# Substitutions in a nanobody against a bacterial DUF559 protein

The target is a DUF559 domain-containing protein from bacteria.

Target sequence: MSEPSSLERTFTFYWRALADGLPEPERECRFASPRRWRFDFAWPAQRVAVECDGGTYSGGRHTRGDGYRRDAEKLNAASALGWRVFRVTADMLRDDPHGVVDMVRAAVERREGDGRF

Starting nanobody, numbered sequentially along its chain: QVQLQESGGGLVQAGGSLRLSCKASGISFPRADFTWYRQAPGKERELVALISIRNKAITVDSVKGRFTISRDNVQNTVYLEMNNLKPEDTAVYYCNARDRVTRQQYWGQGTQVTVSS

Co-folded model of the target and the binder:
């Protein structure tokens, strides 16, 4: 079905190594019941999610028009529900894993939901 | 001038052991994360192990239980202890450092590890 298990393992490796003091994410998080959409990684308290996108090249579902539309619908729904969704590709993790983790870590650290009023 | 100097590579029979060293100079050593990568002929460079500024050591699954990464902040040296070596571990091994403050990264020249069957 999907090739994200290798990319997901790589993201998990770097998160554990570099995101000291932050919680481990929830895996396979449903966010828009009854739709079957899931985030690969989520921090629900902060409304942060990571999607590992392994299908950025030709031959994959993401290269066909209806695949692009389904991806857009999923991300728009997440945004409408207040999620900050980061898409992470294999080459992003290969080229700059520290930058990827720093980007997500900064979002997870920015806790805005305490409602101090 | 930052320099990373790897040593300890060589030829070893399957089942054998090697310890690689990465001596660092010109860097704020306690402030850097260190990563071992390897590259076999005709393949892309791949992650092996990381040790963080907090002395947290993580290895990829393919070498878990066989390889151990460590650091010595007094000697400014990072080690990779490699046990139960296999022919598929044959590669040039590279040390990488990333300074957490400046975000600069540095590479060593590599050391060849060859595991004969």

All structures and binding effects here are computed rather than measured, so they may be mistaken.

## The CDR loops and the target's helices

Round 1 applies D33E/R103Y to the starting nanobody, which serves as the template, the best design so far. Predicted binding is much weaker, and the template stays. Binder D33 in CDR1 rests against target L18, while binder R103 in CDR3 forms a salt bridge with target D102. The variant cannot be placed reliably on the target. Extending an acid beside a leucine could be unfavorable, as could losing the charge pair.

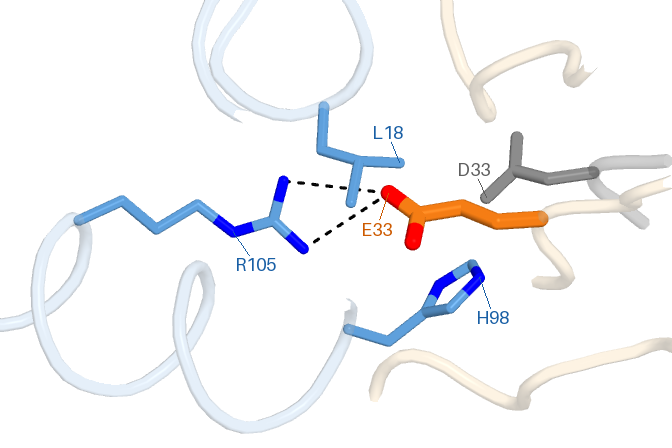
D33E near target L18, H98 and R105, with the old side chain in gray, the new one in orange and target residues in blue. Each close-up shows one of several predicted models, with close polar atoms joined by dashes; a bond that most other predictions lack is treated as absent in the text.

Round 2 tries L50R/K56W, which is expected to hurt badly and is dropped. Binder L50 in CDR2 sits against a nonpolar helical patch formed by target F13, Y14, A17 and L18. Binder K56 lies along target R16 and hydrogen bonds to its backbone. Arginine would push a charge into the patch, and tryptophan lacks lysine's flexible reach. Either may explain why no convincing complex emerges.

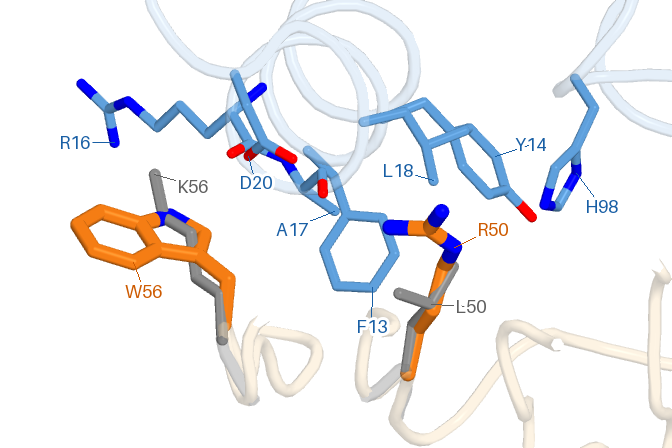
L50R/K56W laid onto the template's pose, near target F13, Y14, R16, A17, L18 and D20.

With D33N/I58L in round 3, predicted binding is stronger, and this variant becomes the template. Binder residue 33 loses its charge and trades contact with target L18 for H98. In CDR2, L58 keeps the isoleucine's contacts with target F13 and A17 and also reaches R16. Elsewhere, binder K56 gains a salt bridge to target D20, while R103 loses its bridge to D102. A neutral amide and a differently branched hydrophobe plausibly fit better, though their contributions cannot be separated.

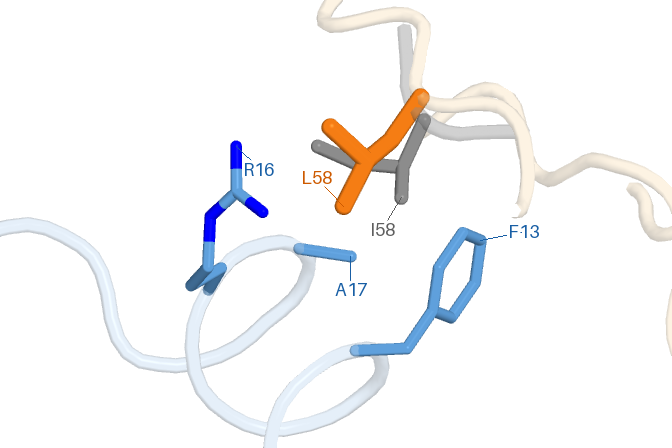
I58L beside target F13, R16 and A17.

Round 4 introduces L50M/T59D and gives far weaker predicted binding, so the template is kept. Methionine is nonpolar, but more flexible than the leucine covering the target's patch. Binder T59 only grazes target F13, and aspartate would put a charge near that ring. With no dependable model of the complex, either could be responsible.

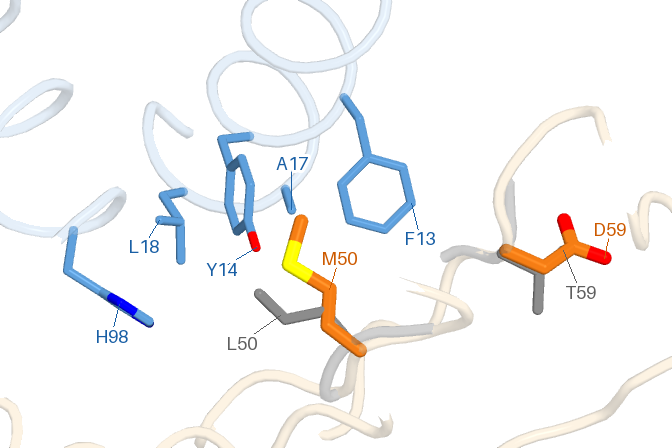
L50M/T59D laid onto the template's pose, near target F13, Y14, A17 and L18.

In round 5, N33W/R98K is expected to hurt severely and is set aside. Binder N33 and the CDR3 residue R98 both lean on target H98, and R98 also pairs with target D96. The variant finds no trustworthy binding position. Tryptophan may crowd the histidine, while lysine keeps the charge but lacks the flat end that arginine can lay against a ring.

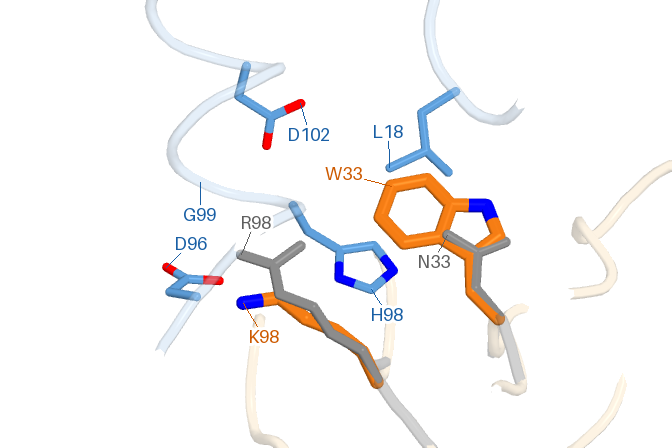
N33W/R98K laid onto the template's pose, near target L18, D96, H98 and D102.

## Polar contacts and the rim of the patch

Round 6 makes R54Y/Q105R. Predicted binding is much weaker, and neither substitution is retained. In the template, binder R54 in CDR2 forms a salt bridge with D20 in a target loop, and binder Q105 in CDR3 hydrogen bonds to the backbone of target D95. Tyrosine cannot form that bridge, and a new arginine might be repelled by target R94. The modelled placement is too uncertain to test either idea.

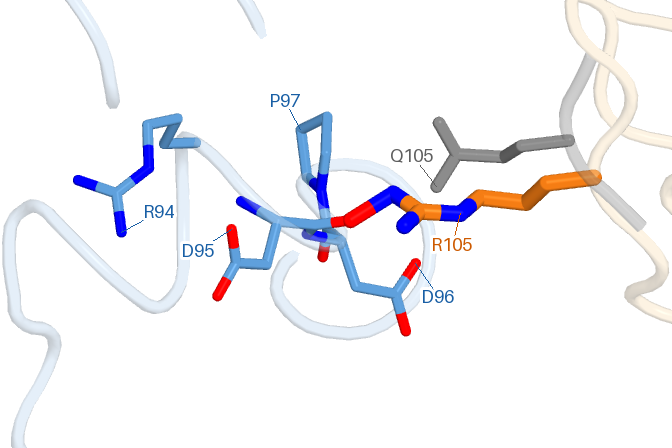
Q105R near target R94, D95, D96 and P97.

R54K/T59Y, in round 7, leaves predicted binding far weaker and the template unchanged. Lysine could in principle still pair with target D20, whereas tyrosine adds a large ring where binder T59 only skims target F13. No credible complex results, so keeping the positive charge is not enough in this combination.

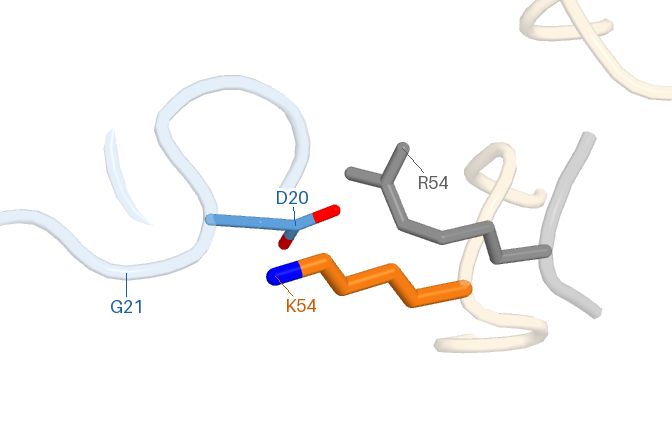
R54K near target D20 and G21.

Round 8 pairs T59I/R98S, which is also expected to hurt greatly and is discarded. Isoleucine removes the hydroxyl of binder T59 near target F13. Serine is too short to copy the reach of binder R98 to target D96 and H98. Again the complex is poorly defined. All three variants at position 59 have fared badly, but each carries a second substitution, and the slight contact made by T59 does not explain the pattern.

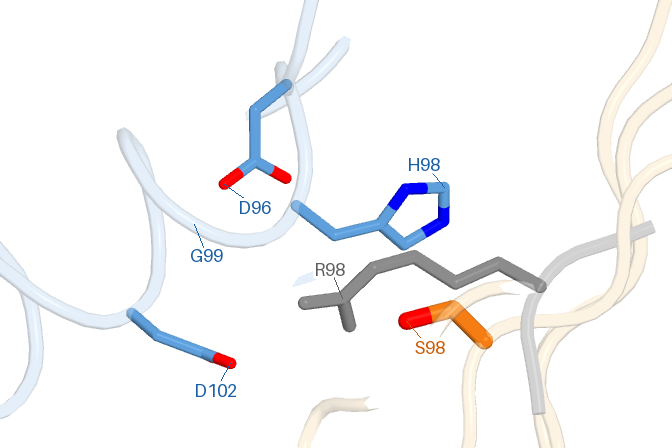
R98S near target D96, H98, G99 and D102.

## Binder position 50 and its companions

Round 9 tests L50F/R98N, and predicted binding is about the same, so the template stays. Binder F50 covers the same four target residues as leucine. Binder N98 keeps contact with target H98 but gives up the salt bridge to D96. Elsewhere, binder N33 gains a hydrogen bond to H98, K56 touches A17 and R103 regains D102, while R54 loses its bridge to D20. Gains and losses may cancel, but the patch appears to accept a phenyl ring, and the D96 bridge looks dispensable.

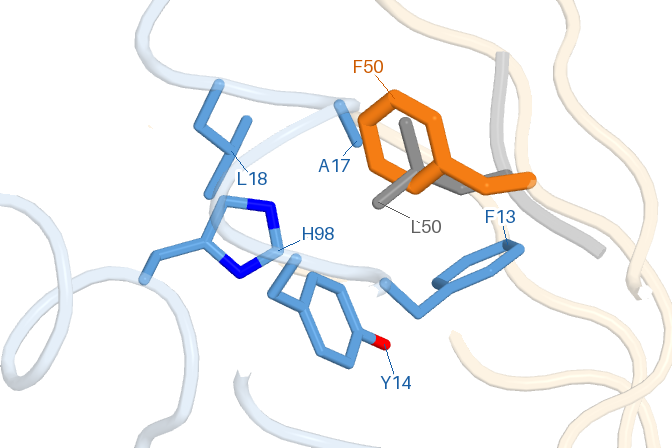
L50F against target F13, Y14, A17 and L18.

For L50W/R54N in round 10, predicted binding is far weaker, and the pair is rejected. Tryptophan is larger than either leucine or phenylalanine and may overfill the space against target F13, Y14, A17 and L18. Asparagine also removes the binder charge facing target D20. No reliable arrangement is found that would distinguish these effects.

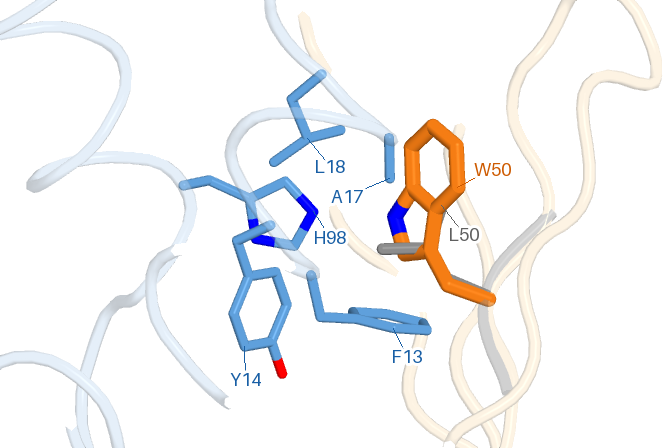
L50W in the L50W/R54N variant, laid onto the template's pose near target F13, Y14, A17 and L18.

Round 11 brings L50D/S52L, expected to hurt heavily, and the template holds. Aspartate at binder position 50 would have to shed water against a nonpolar surface with no countercharge. Binder S52 in CDR2 just brushes target A17, and leucine may need more room than is available. The variant has no well-supported binding position.

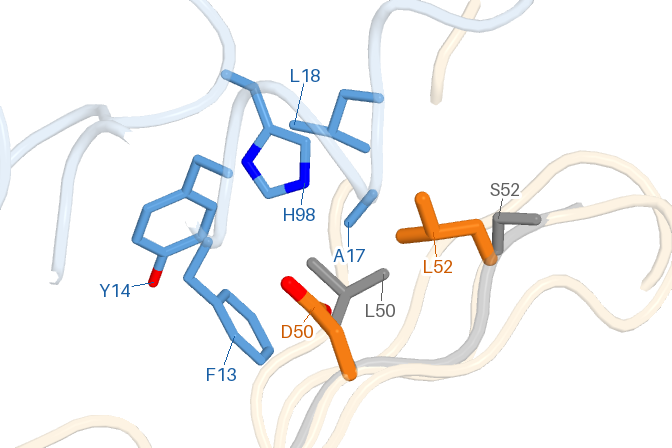
L50D/S52L laid onto the template's pose, near target F13, Y14, A17 and L18.

In round 12, L50I/L58E gives much weaker predicted binding and is not kept. Here the complex can still be modelled: binder I50 touches the same four target residues, and E58 still meets F13, R16 and A17. Binder K56, however, loses its salt bridge to target D20. Glutamate probably suits F13 and A17 poorly despite the nearby arginine, and isoleucine may fit less snugly than leucine. Touching the same residues does not guarantee the same quality of contact.

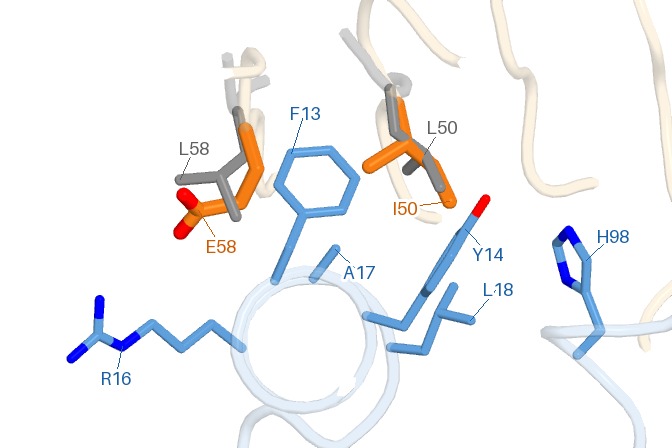
L50I/L58E against target F13, Y14, R16, A17 and L18.

## Contacts around target D20 and H98

Round 13 combines N33S/R54G, with essentially no change in predicted binding, and the template remains. Binder S33 only grazes target L18 and H98, while G54 makes no lasting contact in place of the salt bridge to target D20. That bridge therefore seems optional here, perhaps because the template also reaches D20 through K56. Its loss alone is unlikely to explain rounds 6 and 10.

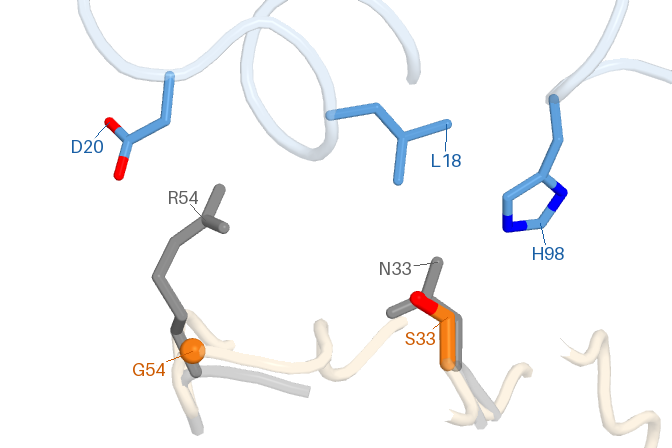
N33S/R54G near target L18, D20 and H98.

S52T/R54G follows in round 14; it is expected to hurt and is dropped. Threonine's extra methyl group lets binder residue 52 brush target L18 as well as A17, while G54 again loses hold of target D20. The contacts do not explain why this differs from round 13, and the cost of glycine may depend on the accompanying substitution.

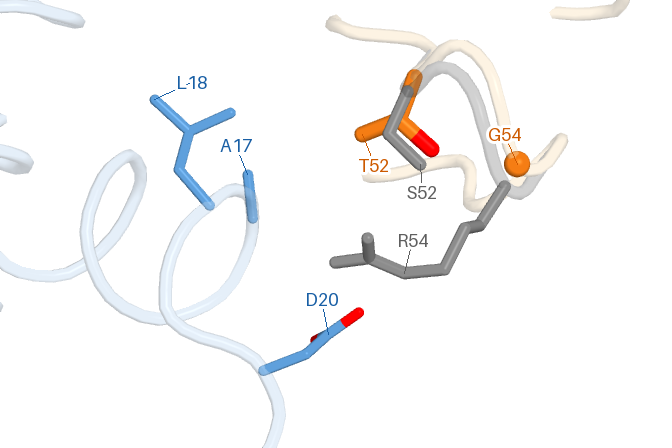
S52T/R54G near target A17, L18 and D20.

Round 15 makes S52T/R98Y. Predicted binding is stronger, and the variant becomes the template. Binder T52 again lightly touches target A17 and L18. Binder Y98 lies against target H98 without the bridge to D96, and N33 gains a hydrogen bond to that histidine. These apparently outweigh a new close approach between two positive residues, binder framework R45 and target R94. Tyrosine's ring is a plausible partner for histidine, but neither substitution is tested alone, and this variant also keeps R54, unlike round 14.

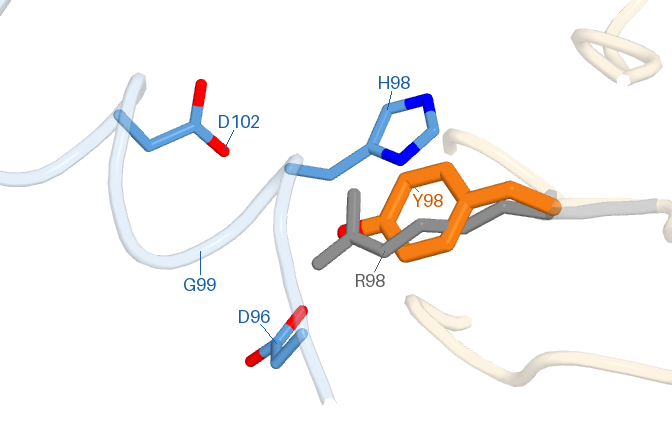
R98Y near target D96, H98, G99 and D102.

With Y98V/R100G in round 16, predicted binding is weaker, so the template is retained. Binder V98 still touches target H98 but has less surface to offer than tyrosine. Binder R100 in CDR3, which paired with target D20 in the starting design, sits near the like-charged target R105 in the template. Glycine removes that contact, yet any relief seems outweighed by the lost ring, a looser loop, or both.

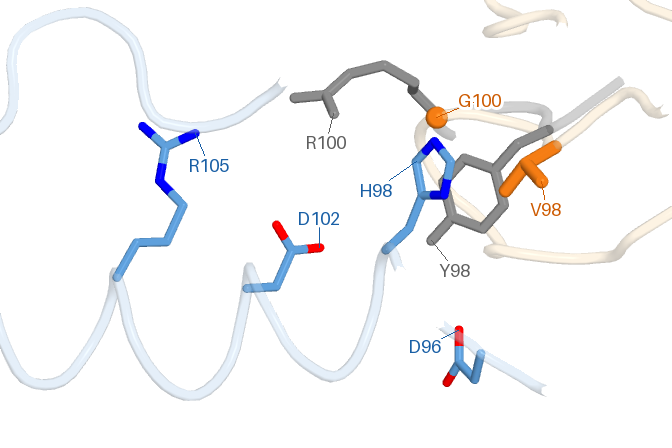
Y98V/R100G near target D96, H98, D102 and R105.

Round 17 tries L50R/Y98A, which is expected to hurt badly and is not adopted. As in round 2, arginine puts a binder charge against the target's nonpolar patch, and alanine removes the ring lying against target H98. With both sites disturbed, the variant cannot be positioned with confidence.

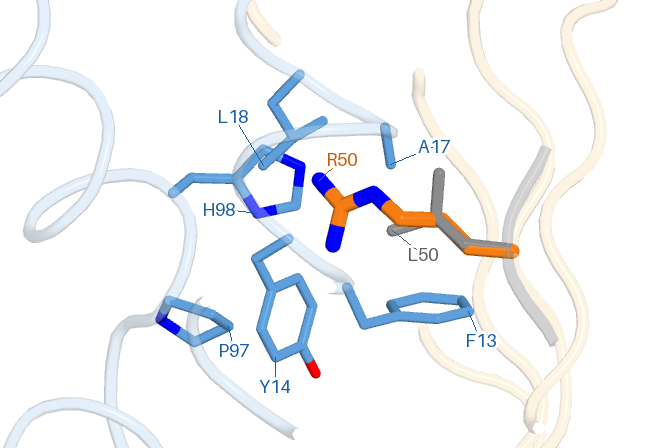
L50R in the L50R/Y98A variant, laid onto the template's pose near target F13, Y14, A17, L18 and H98.

## The interface as a whole

The best design comes from round 15 and carries D33N/S52T/I58L/R98Y. Its predicted binding is far stronger than that of the starting nanobody, with moderate confidence in the modelled interface.

Its sequence is: QVQLQESGGGLVQAGGSLRLSCKASGISFPRANFTWYRQAPGKERELVALITIRNKALTVDSVKGRFTISRDNVQNTVYLEMNNLKPEDTAVYYCNAYDRVTRQQYWGQGTQVTVSS

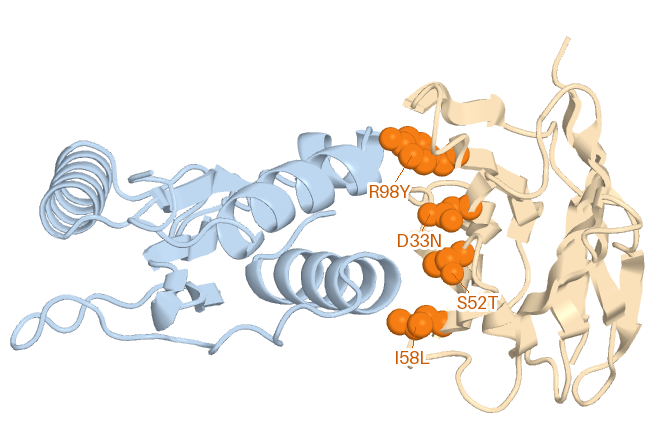
The whole final complex, with the target in pale blue, the binder in pale orange and side chains that differ from the start as orange spheres.

The predictions favor nonpolar cover for target F13, Y14, A17 and L18, supplied by binder L47, L50, L58 and V60, with framework Y37 hydrogen bonding to Y14. Leucine is the favored choice at positions 50 and 58, and phenylalanine appears tolerated at 50. At the rim, they favor small side chains, with threonine at both 52 and 59.

At target H98, the predictions favor neutral partners: binder N33 for a hydrogen bond and Y98 for ring contact. Around these sites, the best design keeps binder K56 on the target's R16 backbone and D20, R103 on D102, and Q105 on the D95 backbone. The salt bridges from binder positions 54 and 98 appear negotiable.

Because substitutions come in pairs, the warnings are inferences. The predictions argue against charge at binder positions 50 and 58, tryptophan at 33 or 50, and stripping position 98 down to serine or alanine. Even the mild replacements methionine and isoleucine at position 50 appear only in variants with much weaker predicted binding, so this patch seems to ask for the right shape as well as nonpolar chemistry.